# Editing a minibinder against a DUF4157 domain

The target is a DUF4157 domain-containing protein from Actinomycetota.

Target sequence: MRSLTADELARYPHVPEVDRGRARVVAVPRLTPGIAGMTLGRWILLRRGHEHDGDLLGHELVHVRQWRELGPIRFLRRYLGAYVRGRVRGLRHQDAYAAIPLEQEARALSGY

Starting binder: MDELLDQLEEFLESAEPENEEDRQMFRALRRYLRAFRRRYRRGRRGRRGRREADFEFLMVMLPIMTKLIEYLERLEAEAQ

This is the structural model for those sequences.
């Protein structure tokens, strides 16, 4: 596991300093295909080979802020609730995932 | 939903905690998660079943994620 480097800290000025400073990156050998990153509170799990992808890291850092601001219960309710509602509406998995407002925010701020 | 559960199972399987107590905890969490996945699939039948399954999902996921976060916090403390 590691903290953000000085270059990484400077790259994401629209993510609050408190979130950038407390975030930790853990490289993992495997994640589900098609998913390169996952956020657990301040911990960012990145698939090996993607741990230096700056847009991916920026995406997960937005989630670190969202986790802090909402807390774990509200984050999970909003994230999973939106996905489930999309699936009930008949959206395919990728479309339901892309329609999650918390994902849309992370994508908009990071480009990933 | 299955992708998040797949990711958690993959992490629990691949992390390899150094001490036996944490390895036992990871095995227990994996067993618990698998049992939940069976119930979750059965519980999605009907509108009422879907709401109860979604609530149970939150109630199961929060303790698992808390245990994993606590584990990562301990690893960081030990590395310092």
């Amino acid at each position: 596991m590691r903290s953000l480097t000085a270059d990484e800290l400077a790259r994401y000025p629209h993510v609050p300093e408190v979130d950038r400073g407390r975030a930790r990156v853990v490289a993992v050998p495997r994640l589900t295909p098609g998913i390169a990153g996952m956020t657990l509170g301040r911990w960012i799990l990145l698939r090996r080979g993607h741990e230096h992808d700056g847009d991916l890291l920026g995406h997960e850092l937005v989630h670190v802020r969202q986790w802090r601001e909402l807390g774990p219960i509200r984050f999970l309710r909003r994230y999973l609730g939106a996905y489930v509602r999309g699936r009930v509406r008949g959206l395919r998995h990728q479309d339901a995932y892309a329609a999650i407002p918390l994902e849309q925010e992370a994508r908009a701020l990071s480009g990933y | 939903m299955d992708e998040l559960l797949d990711q958690l199972e993959e992490f629990l399987e691949s992390a390899e905690p150094e001490n036996e107590e944490d390895r036992q905890m990871f095995r227990a969490l994996r067993r618990y998660l698998r049992a939940f996945r069976r119930r979750y699939r059965r519980g999605r039948r009907g509108r009422r079943g879907r709401r109860e399954a979604d609530f149970e999902f939150l109630m199961v996921m929060l303790p698992i994620m808390t245990k994993l976060i606590e584990y990562l916090e301990r690893l960081e403390a030990e590395a310092q």

Nothing here was tested experimentally: all structures and effects on binding are model predictions.

## S14D/L62I

The first candidate edits binder S14 in helix 1 and L62 in helix 3. Their original contacts are unknown, because the starting design cannot be placed reliably on the target.

The calculation strongly favors the candidate, which becomes the reference for further edits. D14 lies against target P29 and forms a salt bridge with R30, while I62 packs against target I73 and L76. Charge pairing and hydrophobic fit may both help anchor the binder.

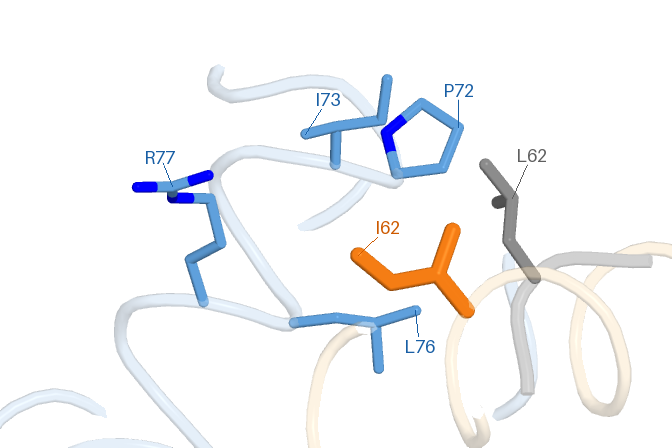
L62I beside target I73 and L76, with the old side chain gray, the new one orange and target residues blue. Here and below, any dashes link polar atoms that lie close in one sampled model; only those that persist from model to model count as bonds in the text.

## L68M/L72I

In helix 3, binder L68 grazes target L40, and L72 rests on target W43.

This pair is much less likely to bind, by the model, and is discarded. No reliable pose remains. Both replacements are hydrophobic, so side-chain shape may matter here.

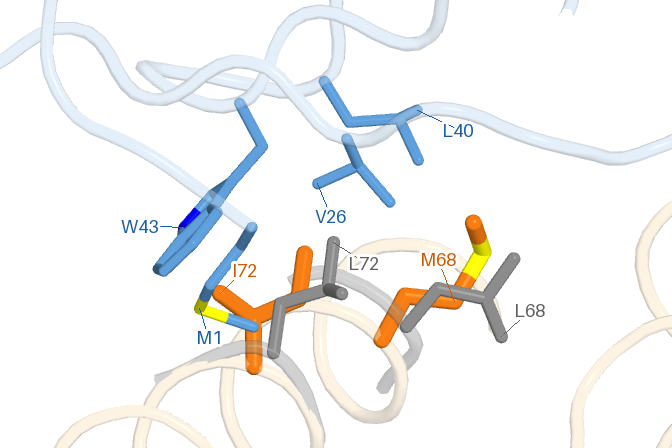
L68M/L72I overlaid on the reference pose, near target L40 and W43.

## L58P/T66L

Binder L58 touches target L80, whereas T66, also in helix 3, has no consistent partner.

The calculation favors these edits by a wide margin, and both are kept. P58 reaches target L80 and V84, L66 meets target P72, and binder L4 gains target Y83. Broader hydrophobic contact may outweigh proline's usual cost in a helix.

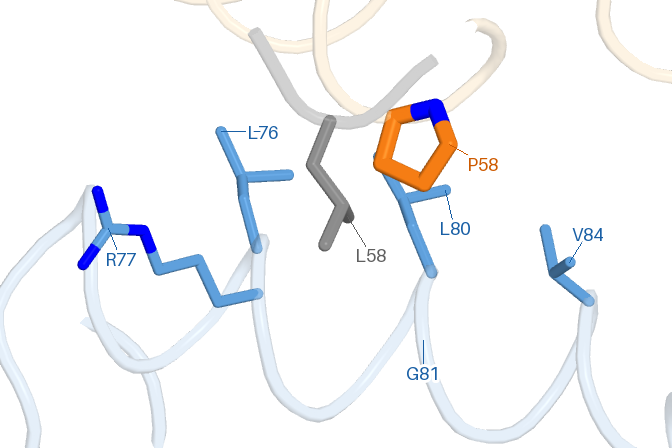
L58P with target L76, L80 and V84.

## D54N/E76A

Binder D54 lies against target V88. Farther along helix 3, E76 forms salt bridges with target R24 and R42 and touches W43.

Strongly disfavored by the calculation, the candidate is dropped. Its placement becomes uncertain, plausibly because alanine cannot pair with the arginines, although D54N may contribute.

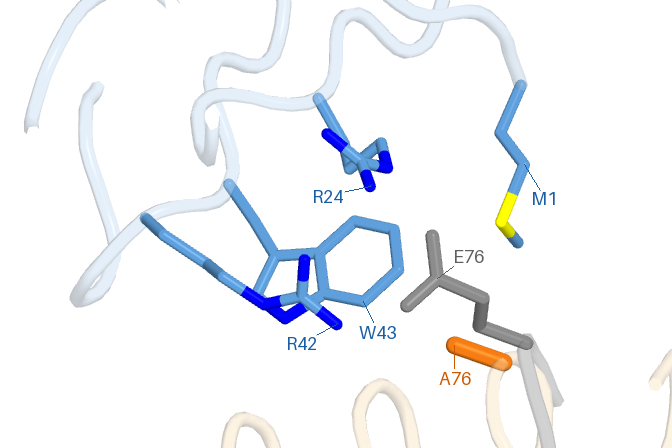
E76A near target R24, R42 and W43.

## F57M/E73R

Binder F57 packs against target V84. Binder E73 forms a salt bridge with target R42 and both contacts and hydrogen-bonds to W43.

By the model, binding is far less likely, so the reference stands. No dependable pose emerges. Arginine could repel target R42, and methionine gives up a rigid aromatic surface.

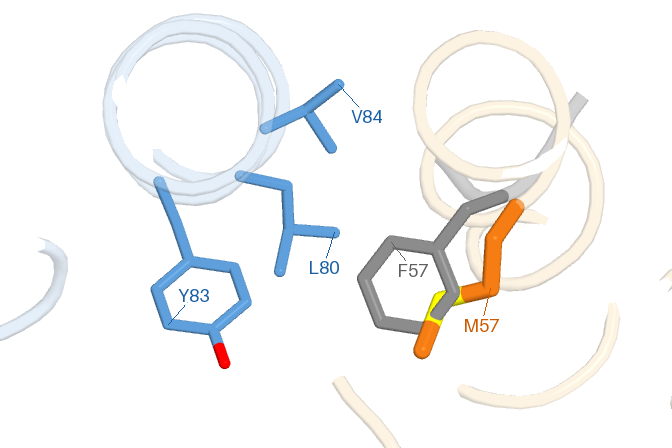
F57M overlaid on the reference pose, beside target L80, Y83 and V84.

## I62Y/M65L

Binder I62 and M65 both touch target L76, and M65 also reaches target L40.

The calculation heavily disfavors the pair, which is set aside. The binder has no settled position. Tyrosine may be too bulky here, or branched leaucine may fit less well than a flexible, unbranched chain.

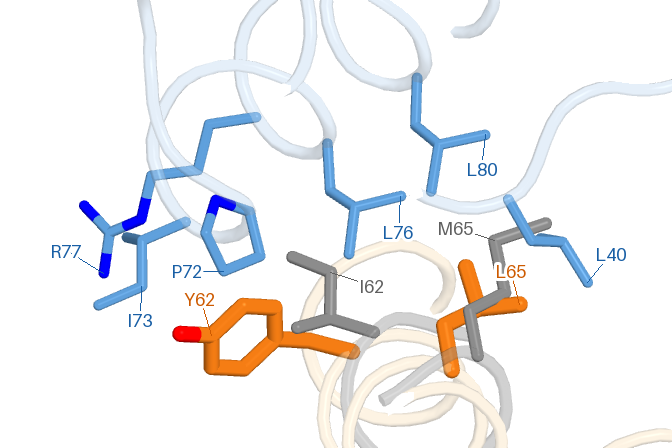
I62Y/M65L near target L40, L76 and L80.

## Q7E/E73K

Binder Q7, in helix 1, contacts target L31, I35 and M38 and hydrogen-bonds to T32. Binder E73 pairs with target R42 and hydrogen-bonds to W43.

This candidate is much less likely to bind, by the model, and is not retained. E7 keeps its backbone hydrogen bond to T32 but loses L31, M38 and the other hydrogen bond, perhaps because a carboxylate cannot donate one. K73 merely packs against W43. The lost polar interactions probably contribute.

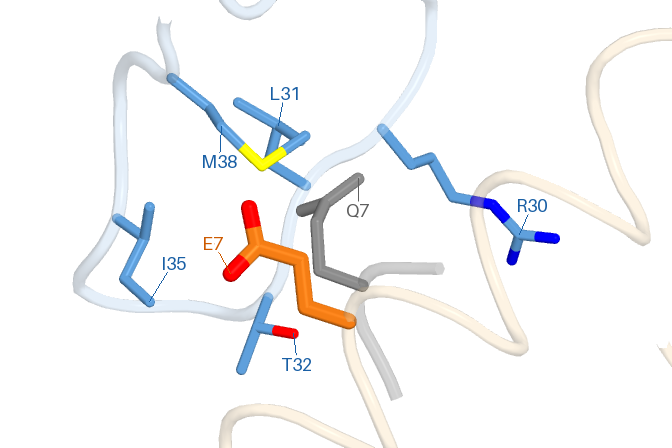
Q7E among target L31, T32, I35 and M38.

## D54Y/M65Q/I69V

Along binder helix 3, D54 touches target V88, M65 touches L40 and L76, and I69 touches L40 and W67.

The calculation favors this combination, making it the reference. Y54 spreads across target V84, R87 and V88 and hydrogen-bonds to R87, while Q65 and V69 keep their predecessors' partners. The larger aromatic surface is a plausible explanation, though no candidate isolates it.

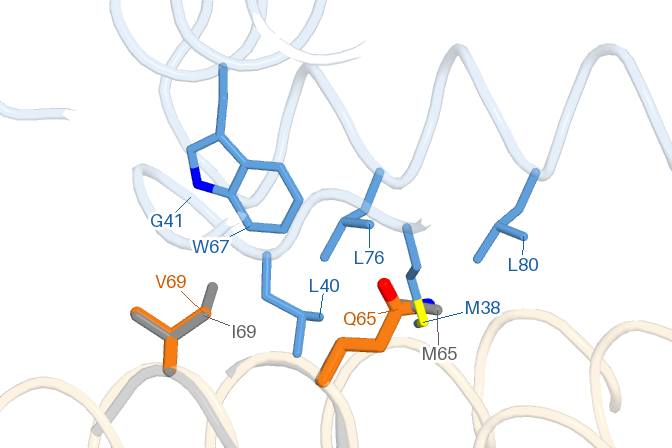
M65Q/I69V with target L40, W67 and L76.

## E13M/I62V/E73Y/E76Q

Binder E13 pairs with target R30, E73 with R42, and E76 with R24 and R42. Binder I62 sits against target L76, R77 and L80.

Binding becomes far less likely, by the model, and the edits are discarded. No reliable pose is found. Neutralizing these glutamates removes their charge pairing with the arginines, a likely cause.

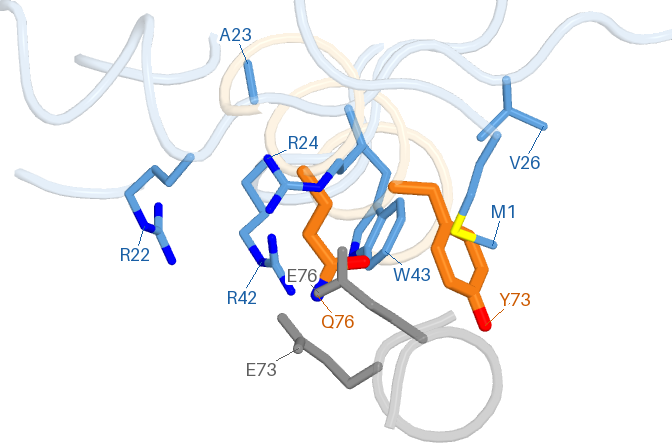
E73Y/E76Q overlaid on the reference pose, near target R24, R42 and W43.

## F11I/E76L

Binder F11 covers target V28 and L45 from helix 1, while E76 bridges target R24 and R42.

The candidate is strongly disfavored by the calculation and goes no further. Its pose is unresolved. Leucine offers the arginines no countercharge, and isoleucine may not span the surface that phenylalanine covers.

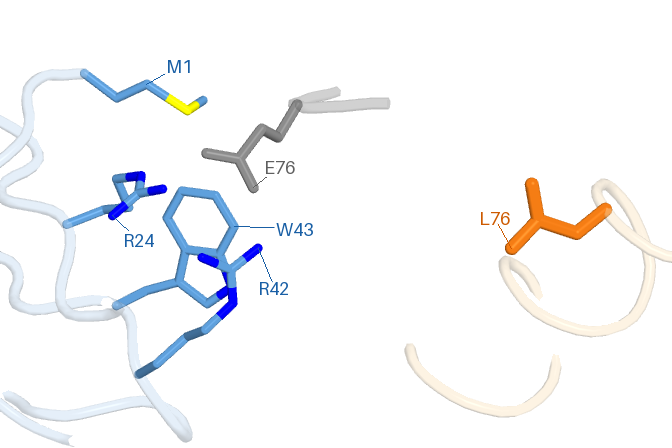
E76L overlaid on the reference pose, beside target R24, R42 and W43.

## D2E/R42A/F55A/M59P

These edits span the binder: D2 in helix 1, its own R42 in helix 2, and F55 and M59 in helix 3. None touches the target consistently.

The candidate is more likely to bind, by the model, and becomes the reference. The new residues also lack stable partners. Elsewhere, binder L4 gains target H93 and E76 gains target M1, while other contacts disappear. The contacts do not explain the improvement.

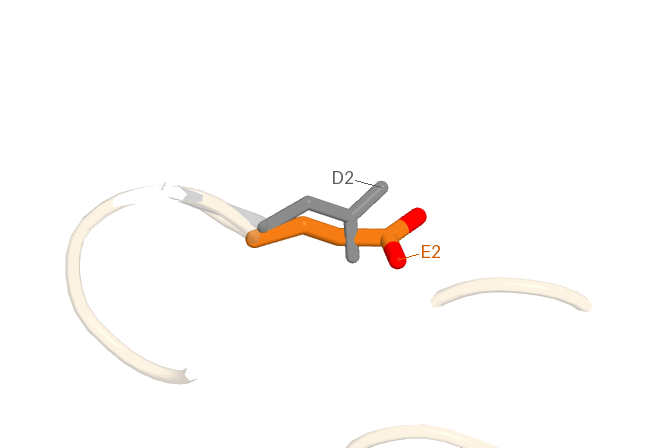
D2E, with no target residue close enough to be drawn.

## D6E/E10A/I62P/E73A

Binder D6 brushes target T32, and E10 contacts target R30 and L31 and hydrogen-bonds to the T32 backbone. Binder I62 touches target L76 and R77, and E73 pairs with target R42.

The calculation weighs heavily against this set, leaving the reference unchanged. The binder cannot be placed reliably. The alanines remove polar interactions, and another proline may distort helix 3.

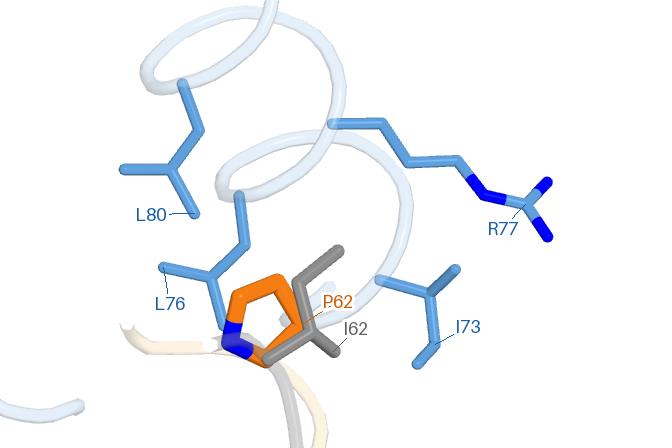
I62P overlaid on the reference pose, near target L76, R77 and L80.

## L8W/E10L/Q65I/V69W

Binder L8 touches target M38, and E10 hydrogen-bonds to the target T32 backbone. Binder Q65 and V69 share target L40, also touching L76 and W67 respectively.

By the model, this candidate is much less likely to bind, and it is dropped. W8 adds target L40 and W69 adds G41, W43 and P72, but L10 loses the hydrogen bond and I65 loses L40. Binder L4, F57 and L68 also lose contacts, suggesting that the bulky tryptophans disturb the wider fit.

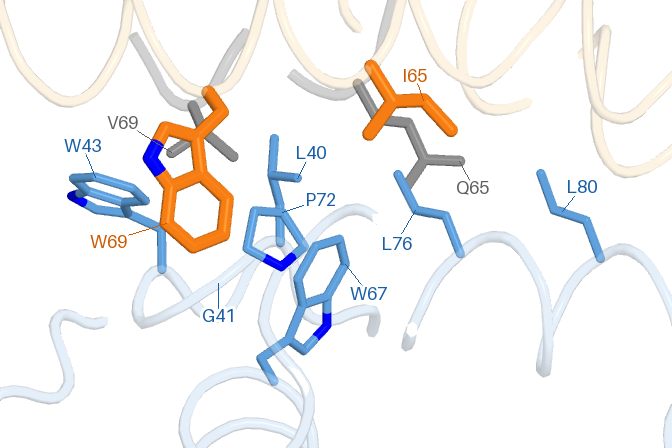
Q65I/V69W among target L40, W43, W67 and L76.

## E10T/F11T

Binder E10 contacts target R30, L31 and the T32 backbone, and neighboring F11 covers target V28 and L45.

The calculation disfavors the pair, so the reference stays. T10 retains only R30, and T11 just skims L31, M38 and L45. Threonine seems too short for either role.

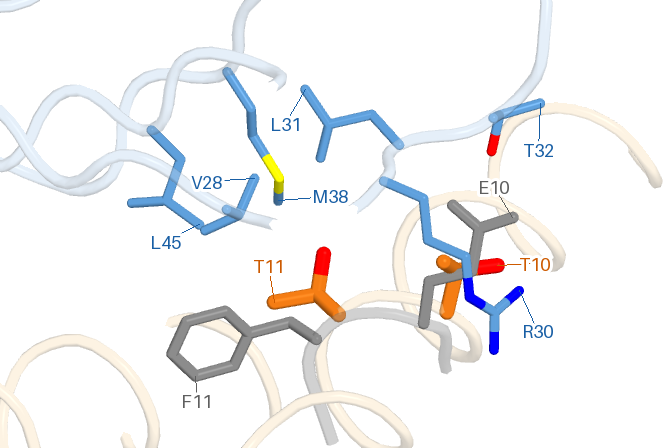
E10T/F11T with target V28, R30, T32 and L45.

## E3M/L68A/E73R/E76K

Binder E3 touches target H93 and hydrogen-bonds through its backbone to T32, while L68 contacts target L40. Binder E73 and E76 both pair with target R42, and E76 with R24 too.

The model makes binding far less likely, and none of these edits is kept. No trustworthy pose remains. Positive charges facing the arginines probably repel them, and alanine offers L40 less surface.

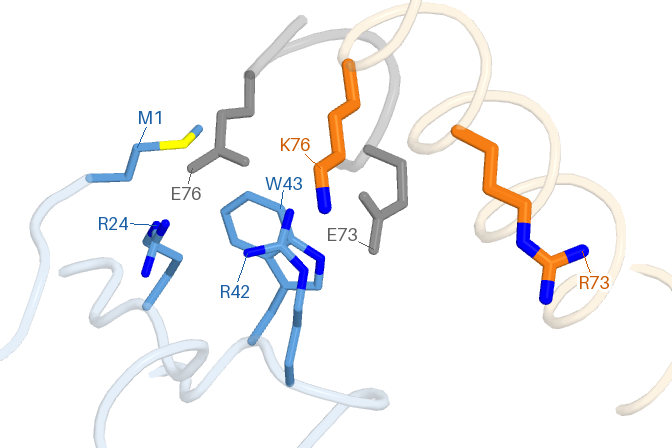
E73R/E76K overlaid on the reference pose, near target R24, R42 and W43.

## F57L/E76V

Binder F57 rests on target Y83 and V84. Binder E76 touches target M1 and W43 and bridges R24 and R42.

This pair is sharply disfavored by the calculation and is discarded. Placement is again uncertain. Valine, like every replacement tried at position 76, lacks a negative charge, though losing the aromatic ring at 57 may also matter.

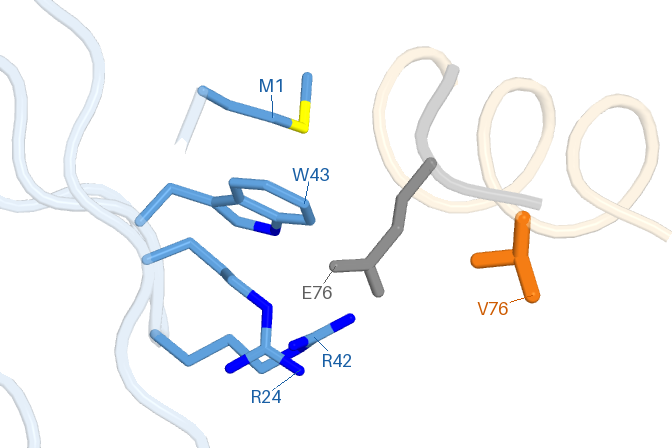
E76V overlaid on the reference pose, beside target R24, R42 and W43.

## The resulting design

The best design carries S14D/L62I, L58P/T66L, D54Y/M65Q/I69V and D2E/R42A/F55A/M59P. By the model, it is far more likely to bind than the start, and its interface is confidently predicted.

Final binder: MEELLDQLEEFLEDAEPENEEDRQMFRALRRYLRAFRRRYRAGRRGRRGRREAYAEFPPVMIPIQLKLVEYLERLEAEAQ

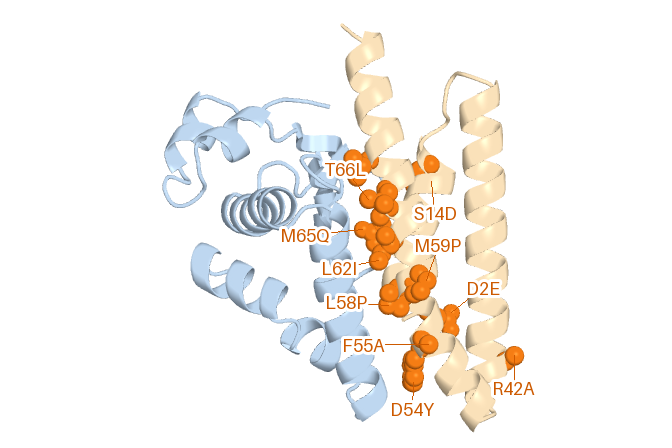
The final complex, with the target pale blue, the binder pale orange and side chains that differ from the start as orange spheres.

## What this target wants

The predictions favor acidic residues facing the target's arginines: binder E13 and D14 at R30, E73 at R42, and E76 at R24 and R42. Binder Q7 and E10 supply hydrogen bonds to target T32.

They also favor well-fitted packing. In helix 1, binder L4 meets target Y83, H93 and Y97, L8 meets M38, and aromatic F11 covers V28 and L45. In helix 3, binder Y54, F57 and P58 cover target L80 through V88, while medium-sized I62, Q65, L66, L68, V69 and L72 fit against target L76, L40, W67 and W43.

The predictions argue against neutralizing or reversing the charges at binder 73 and 76, replacing the aromatics at 11 and 57, shortening E10, or adding bulk at 8, 62 and 69. Because edits always came in groups, each single-position preference remains an inference.